# Exploring a nanobody interface with an ArsR family regulator

The target is an ArsR family transcriptional regulator, or possibly one domain of it. Its site combines the N-terminal loop with nearby helices, offering positive charges, hydrophobic side chains and exposed backbone.

Target sequence: MIAIQPRSAKHLVLSRLSDEPQTTASVLSRVQAQQVAALQAVPMSEDLLLRHLRVLMAAGYADSPEDDHWRLTDVGEIALEGLGIWRARRAGAVDVRLSLAGAP

Starting nanobody sequence: DVQLVESGGGLVQAGGSLGLSCAASGTLISIADMGWYRQAPGKQREMVATSLIGGNTVYADSAKGRFTISRDNAKNTVYLQMNSLKPEDTAVYYCNYERDLGSYGDKDYWGQGTQVTVSS

A model of the two together, with the target as the first chain:
Amino acid sequence: MIAIQPRSAKHLVLSRLSDEPQTTASVLSRVQAQQVAALQAVPMSEDLLLRHLRVLMAAGYADSPEDDHWRLTDVGEIALEGLGIWRARRAGAVDVRLSLAGAP
Amino acid sequence: DVQLVESGGGLVQAGGSLGLSCAASGTLISIADMGWYRQAPGKQREMVATSLIGGNTVYADSAKGRFTISRDNAKNTVYLQMNSLKPEDTAVYYCNYERDLGSYGDKDYWGQGTQVTVSS
Repeated sequence: MIAIQPRSAKHLVLSRLSDEPQTTASVLSRVQAQQVAALQAVPMSEDLLLRHLRVLMAAGYADSPEDDHWRLTDVGEIALEGLGIWRARRAGAVDVRLSLAGAP
Repeated sequence: DVQLVESGGGLVQAGGSLGLSCAASGTLISIADMGWYRQAPGKQREMVATSLIGGNTVYADSAKGRFTISRDNAKNTVYLQMNSLKPEDTAVYYCNYERDLGSYGDKDYWGQGTQVTVSS
């Protein structure tokens, strides 16, 4: 099973999918709503969401049963169960990255 | 600033092999998901391979069994080894860096691309 890092953006995206196909716009709205609830400062862009979805699809956790629609697979449900409830990383979690040259 | 510089592209015969490199500066790849994407003329950019933070890899179906993504954290470089190349692999190949910044959201960067041309 391919490990998605807990509390990551890919975990967030996975947690907002369901077994009912959803449009990209619907998934984006659900992701951004969770970001607001978690006090994240920068909403995910549609472009970045699509890239996460493609990675999740290649991992077998999501599929696209029709154009512009995304669905959680049975394997994705198992992966999500193993990841647990998504919680935003605190500023500073894995934050050694923020001390590197060129970090925003 | 973060920069990604792809190299290793070129012309190769069908059935051949080619290794791509992506050297990163201004950040460490060890804290990011790194990926290779490609775009053929008139087509949408598609994921080829992703190396997830933590060491796992994912591949598009078109790449499985033929392509291998790898990293060298000491050289701050990610690679794509491409074997058994086909004319349909012809595209510009882009390196992608994606990092979760926690409360700052996600951040991503792209290289300028390297052309791969596979002749029949």

Numbering runs sequentially along each chain and follows no antibody scheme. All structures and outcomes here come from computation, not from experiment. Each step makes substitutions in the working design, the best binder so far, and is compared with it.

## 1. E98S and K107R

In the binder's CDR3 loop, Glu98 forms a salt bridge with target Lys10, while Lys107 grazes target Pro104. What happens with serine and arginine in their places?

Result: Computed binding goes down, and no reliable pose emerges. Losing the salt bridge may contribute, but the two substitutions cannot be separated.

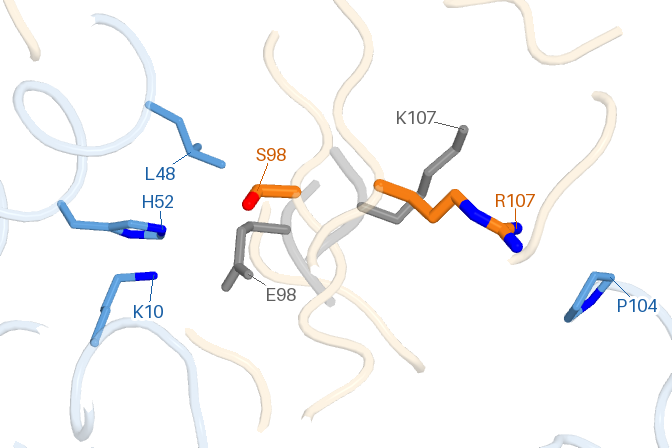
E98S and K107R near target Lys10, Leu48, His52 and Pro104, with old side chains gray, new ones orange and target residues blue. Here and below, any dashes link polar atoms that lie close in one sampled model; the text goes by what most predictions agree on, which may be fewer bonds.

## 2. I53S

Binder Ile53, in CDR2, only brushes target Gln5. Can a small polar serine take its place?

Result: The modelled interface deteriorates, leaving the pose uncertain. So light a contact hardly explains this; isoleucine may help shape the loop.

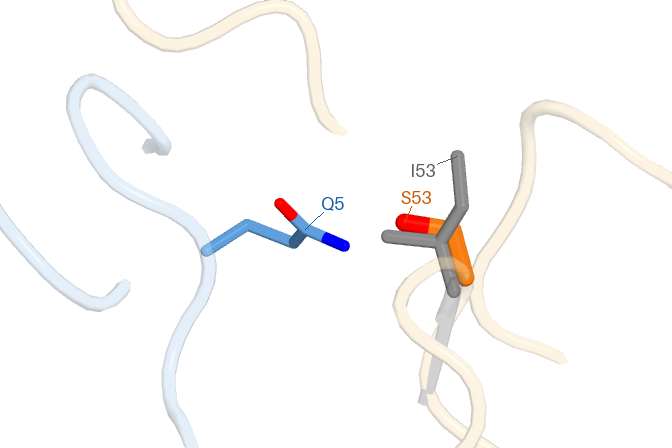
I53S beside target Gln5.

## 3. Y59I and Y104F

Binder Tyr59 in CDR2 and Tyr104 in CDR3 lightly touch target Ala58 and Val42, respectively. What do more hydrophobic replacements do?

Result: Computed binding falls, with no dependable pose to show why. The starting sequence remains the working design.

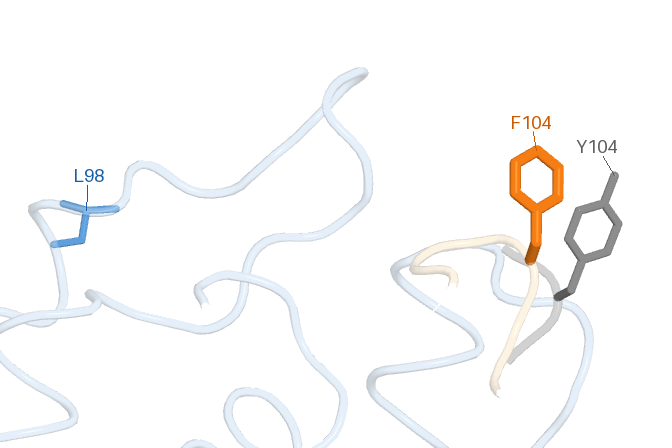
Y104F with target Leu98.

## 4. E98Y and S103L

Binder Glu98 pairs with target Lys10, and Ser103, also in CDR3, skims the target around Gln40 and Arg89. How do the bulkier tyrosine and leucine fare?

Result: The modelled interface improves, and both substitutions are kept. Tyr98 packs against target Leu48 and His52, while binder Asp106 stops packing on Leu48. Leu103 rests against target Gln40 and Ala88, and both it and binder Asp100 gain backbone hydrogen bonds to target Arg89. Together these contacts seem to outweigh the lost salt bridge.

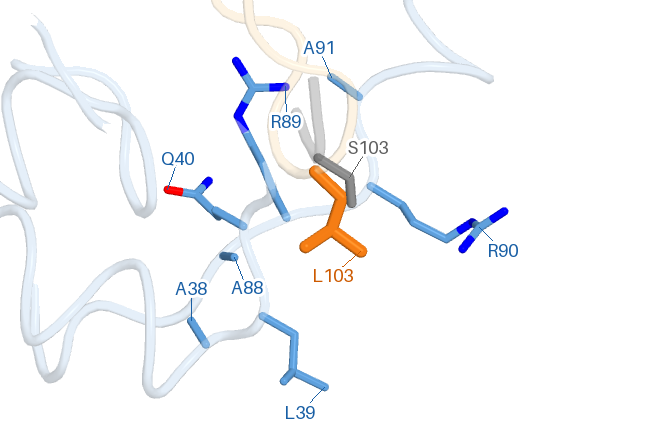
S103L among target Gln40, Ala88, Arg89 and their neighbors.

## 5. D100E and G102A

In CDR3, binder Asp100 touches target Ser8, hydrogen-bonds to the Ala9 backbone and holds Arg89 through a salt bridge and a backbone hydrogen bond. Binder Gly102 bonds through its backbone to target Gln40. What does one extra carbon at each position do?

Result: Computed binding drops sharply, and the binder cannot be placed reliably. Glutamate may overreach aspartate's partners, or alanine may restrict the turn.

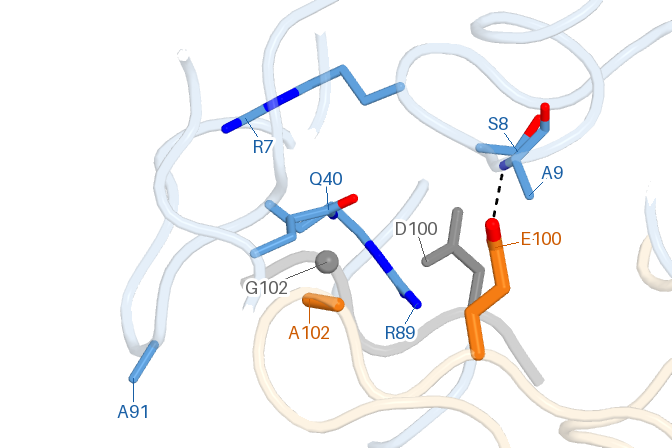
D100E and G102A near target Ser8, Ala9, Gln40 and Arg89.

## 6. L101G

Binder Leu101, in CDR3, makes glancing contact with target Arg89, Ala91 and Asp95. What if its side chain is removed?

Result: Computed binding goes up, so Gly101 joins the working design. It merely grazes target Ala91. Elsewhere, binder Ile53 now packs against target Gln5, although the backbone bonds to target Arg89 and binder Leu103's contact with target Ala88 disappear. Glycine's flexibility may let the binder settle differently.

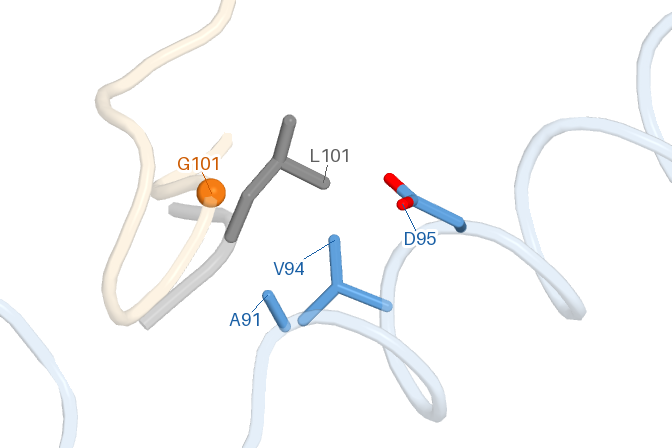
L101G near target Ala91, Val94 and Asp95.

## 7. G54S

Binder Gly54, in CDR2, has no consistent contact with the target. Does a serine there make a difference?

Result: The modelled interface improves, and Ser54 is carried forward. It packs against target Ala3 and hydrogen-bonds to its backbone. A short hydroxyl side chain appears well suited to this exposed main chain.

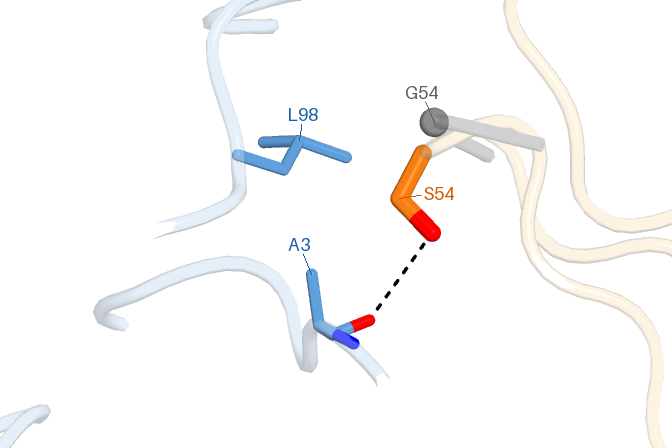
G54S with target Ala3 and Leu98.

## 8. D100E and D108Q

Binder Asp100 engages target Ser8, Ala9 and Arg89, while Asp108, later in CDR3, forms a salt bridge with target Arg51. Can glutamate and glutamine stand in?

Result: Computed binding goes down steeply, without a trustworthy pose. Glutamine cannot form the salt bridge, and glutamate may be too long; either could be responsible.

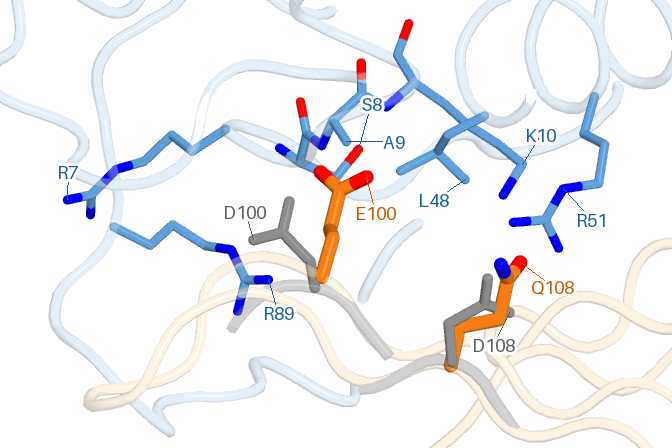
D100E and D108Q laid onto the earlier pose, near target Ser8, Ala9, Arg51 and Arg89.

## 9. Y98R and D100W

Binder Tyr98 lies against target Leu48 and His52, hydrogen-bonding to the latter. Binder Asp100 still meets target Ser8, Ala9 and Arg89. How does the site receive arginine and tryptophan?

Result: The modelled interface deteriorates severely, and no clear pose is found. Adding a positive charge while swapping a small acid for a bulky ring probably suits this basic surface poorly.

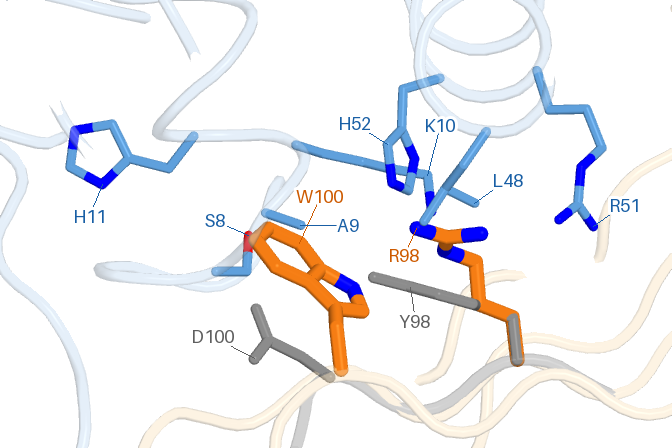
Y98R and D100W laid onto the earlier pose, near target Ser8, Ala9, Lys10, Leu48 and His52.

## 10. G102N and D108E

The backbone of binder Gly102 bonds to target Gln40, and binder Asp108 pairs with target Arg51. What follows from adding an amide and lengthening the acid?

Result: There is a large fall in computed binding. Glu108 keeps the salt bridge, but Asn102 trades the Gln40 bond for packing on target Ala91, and binder Ser54 stops packing on target Ala3. Altered loop geometry from either substitution is a plausible cause.

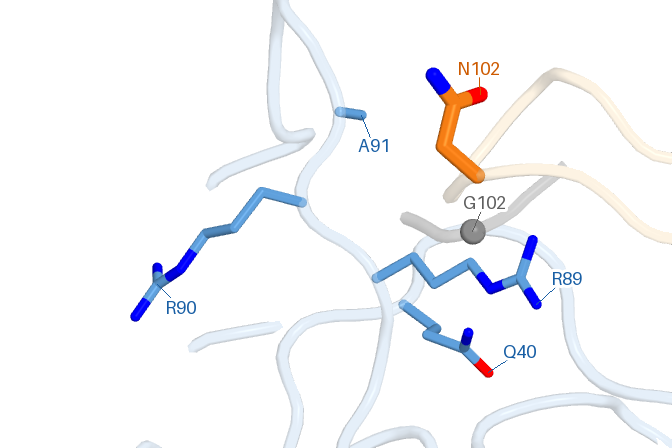
G102N near target Gln40, Arg89, Arg90 and Ala91.

## 11. L52F and N56D

In CDR2, binder Leu52 leans on target Lys10, while binder Asn56 touches target Ile2 and hydrogen-bonds to the Ala3 backbone. What do an aromatic ring and an acid bring?

Result: Computed binding goes down. Phe52 reaches target Ile2, Ile4, Lys10 and Val55, and Asp56 retains asparagine's contacts, but binder Ser54 loses its hold on target Ala3. The added bulk or charge may displace the loop.

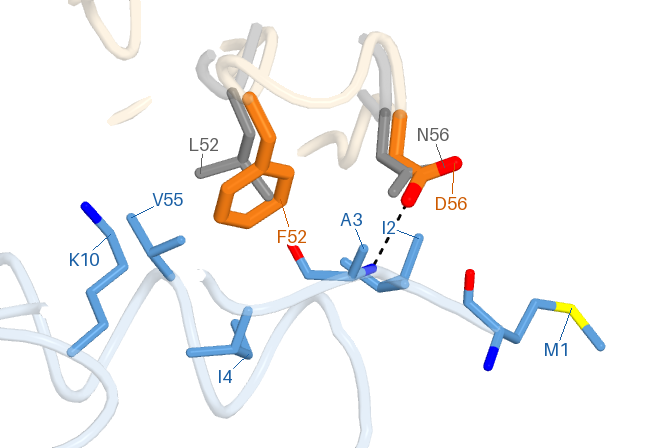
L52F and N56D among target Ile2, Ala3, Ile4, Lys10 and Val55.

## 12. G102H and D108H

Binder Gly102 and Asp108 still engage target Gln40 and Arg51, respectively. Would histidine serve at both positions?

Result: The modelled interface deteriorates greatly, with no convincing pose. Mostly neutral histidine is unlikely to replace the acid facing Arg51, and it may crowd the turn at position 102.

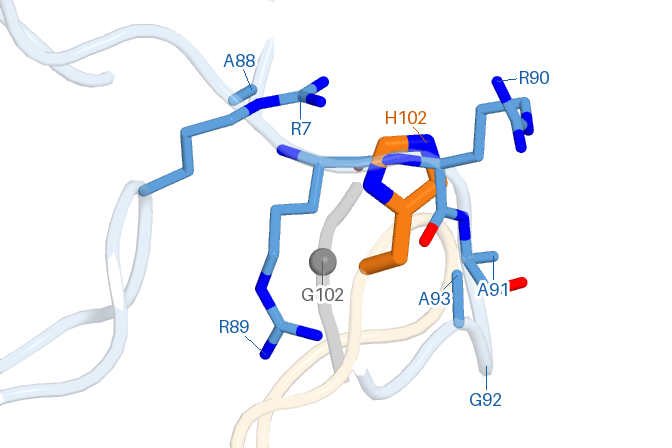
G102H laid onto the earlier pose, near target Arg7 and Ala88 through Ala93.

## 13. D33N

Binder Asp33, in CDR1, forms a salt bridge with target Lys10. What if its shape stays but its charge goes?

Result: Computed binding plunges. The binder adopts a different pose, with its Asn33 against target Ala33. This lone substitution suggests that the salt bridge helps set the binder's orientation.

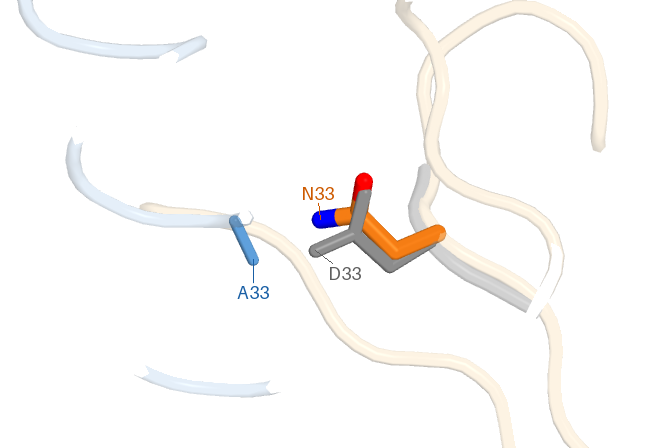
D33N beside target Ala33, with the old binder laid onto the new pose.

## 14. D106S

Binder Asp106, in CDR3, only just reaches target Leu48. How does a smaller, neutral serine compare?

Result: The modelled interface deteriorates markedly. Ser106 makes no lasting contact, and binder Thr50 loses its packing on target Val55. Direct contacts scarcely explain so large an effect; aspartate may support the loop or complement the target's positive charge.

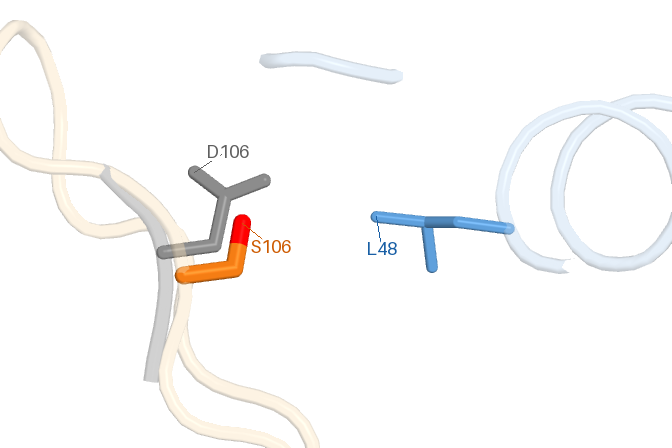
D106S near target Leu48.

## 15. N56S and Y59N

Binder Asn56 contacts target Ile2 and the Ala3 backbone, while binder Tyr59 brushes target Ala58. What happens when both CDR2 side chains shrink?

Result: Computed binding rises, and both substitutions enter the working design. Ser56 preserves the packing and hydrogen bond, and Asn59 still brushes Ala58. The contacts neither explain the gain nor show which substitution provides it.

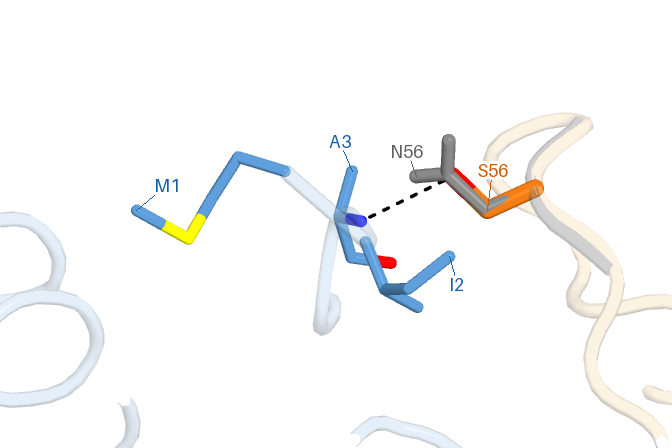
N56S near target Met1, Ile2 and Ala3, with the old binder laid onto the new pose.

## 16. N59Y and D106S

Binder Asn59 and Asp106 lightly touch target Ala58 and Leu48, respectively. What does restoring tyrosine do alongside serine at 106?

Result: Computed binding goes far down. Tyr59 grazes Ala58, Ser106 has no stable partner, and binder Thr50 again stops packing on target Val55. The resemblance to step 14 points toward D106S.

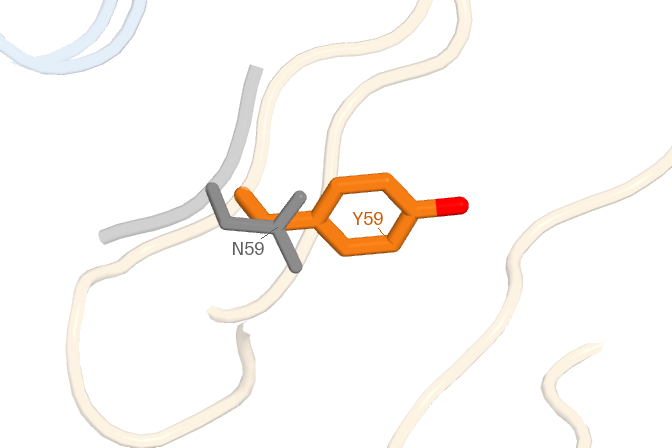
N59Y, with no target residue close enough to be drawn.

## 17. G102S and D106S

Binder Gly102 now lacks a steady target contact, and binder Asp106 remains at the edge of target Leu48. Can CDR3 take serine at both?

Result: The modelled interface deteriorates heavily, and the pose is unresolved. D106S could account for this alone, so the effect of Ser102 is unknown.

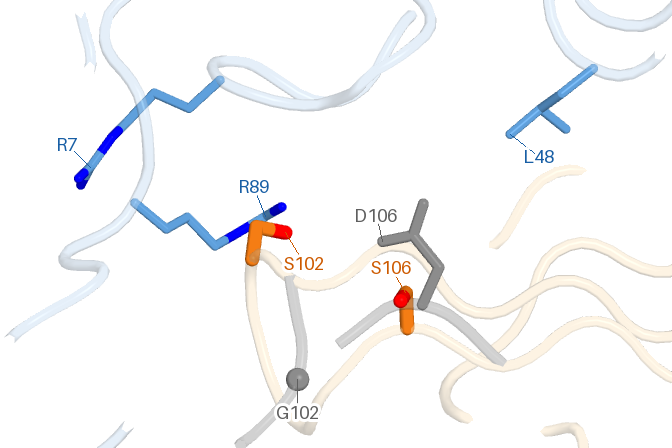
G102S and D106S laid onto the earlier pose, near target Arg7, Leu48 and Arg89.

## 18. D106S

Binder Asp106 still skims target Leu48. With Ser56 and Asn59 in the binder, what does D106S do by itself?

Result: Computed binding again falls sharply. Ser106 finds no steady partner, and the packing between binder Thr50 and target Val55 is lost. The repetition supports an indirect role for Asp106, which stays.

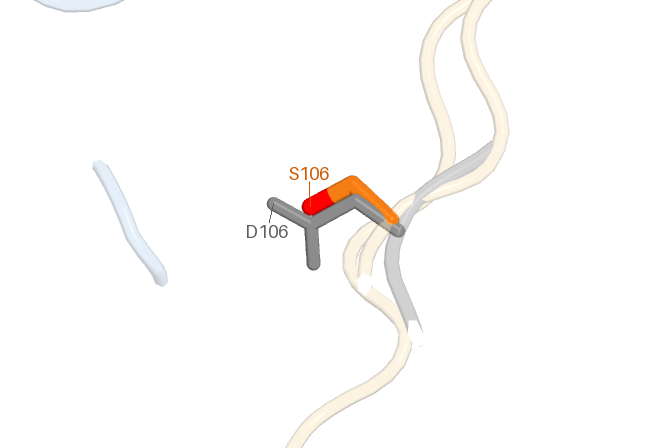
D106S with the old binder laid onto the new pose and no target residue close enough to be drawn.

## What the predictions favor

The best design is the working design from step 15, carrying G54S, N56S, Y59N, E98Y, L101G and S103L. Its computed binding is far above that of the start, and its interface is predicted with confidence.

Final sequence: DVQLVESGGGLVQAGGSLGLSCAASGTLISIADMGWYRQAPGKQREMVATSLISGSTVNADSAKGRFTISRDNAKNTVYLQMNSLKPEDTAVYYCNYYRDGGLYGDKDYWGQGTQVTVSS

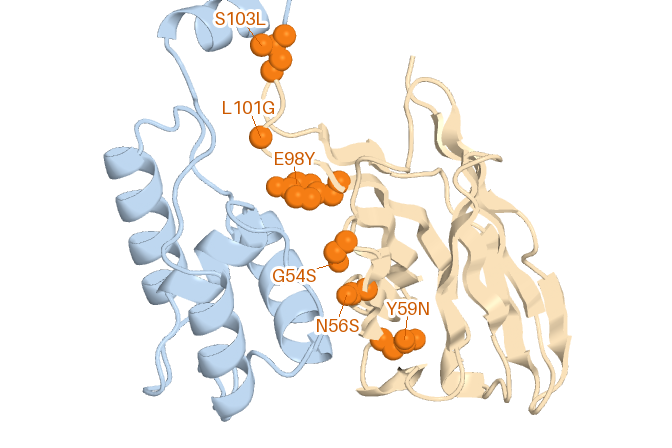
The whole final complex, with the target pale blue, the binder pale orange and side chains that differ from the start as orange spheres.

The predictions favor short acids facing the target's positive charges: binder Asp33 with target Lys10, binder Asp100 with target Arg89, and binder Asp108 with target Arg51. The evidence is cleanest for Asp33, since the other two change only in paired substitutions. Binder Asp106 is also strongly favored despite its faint contact.

Along the target's N-terminal loop, the favored binder has small polar residues, Ser54 and Ser56, bonding to the backbone of target Ala3, with binder Ile53 against target Gln5.

Aromatic and hydrophobic side chains cover the helices. Binder Tyr98 lies on target Leu48 and His52, and framework Tyr37 and Trp110 pack against target Arg51. Binder Met47 and Thr50 meet target Val55, binder Leu52 meets target Lys10, and binder Val58 spans target Ile2, Ala58 and Ala59.

In CDR3, the predictions prefer glycine to leucine at 101, and every variant replacing Gly102 fares much worse, though always with a second substitution. They argue against neutralizing or enlarging the key aspartates, and against extra CDR2 packing that costs Ser54 its grip on the target backbone.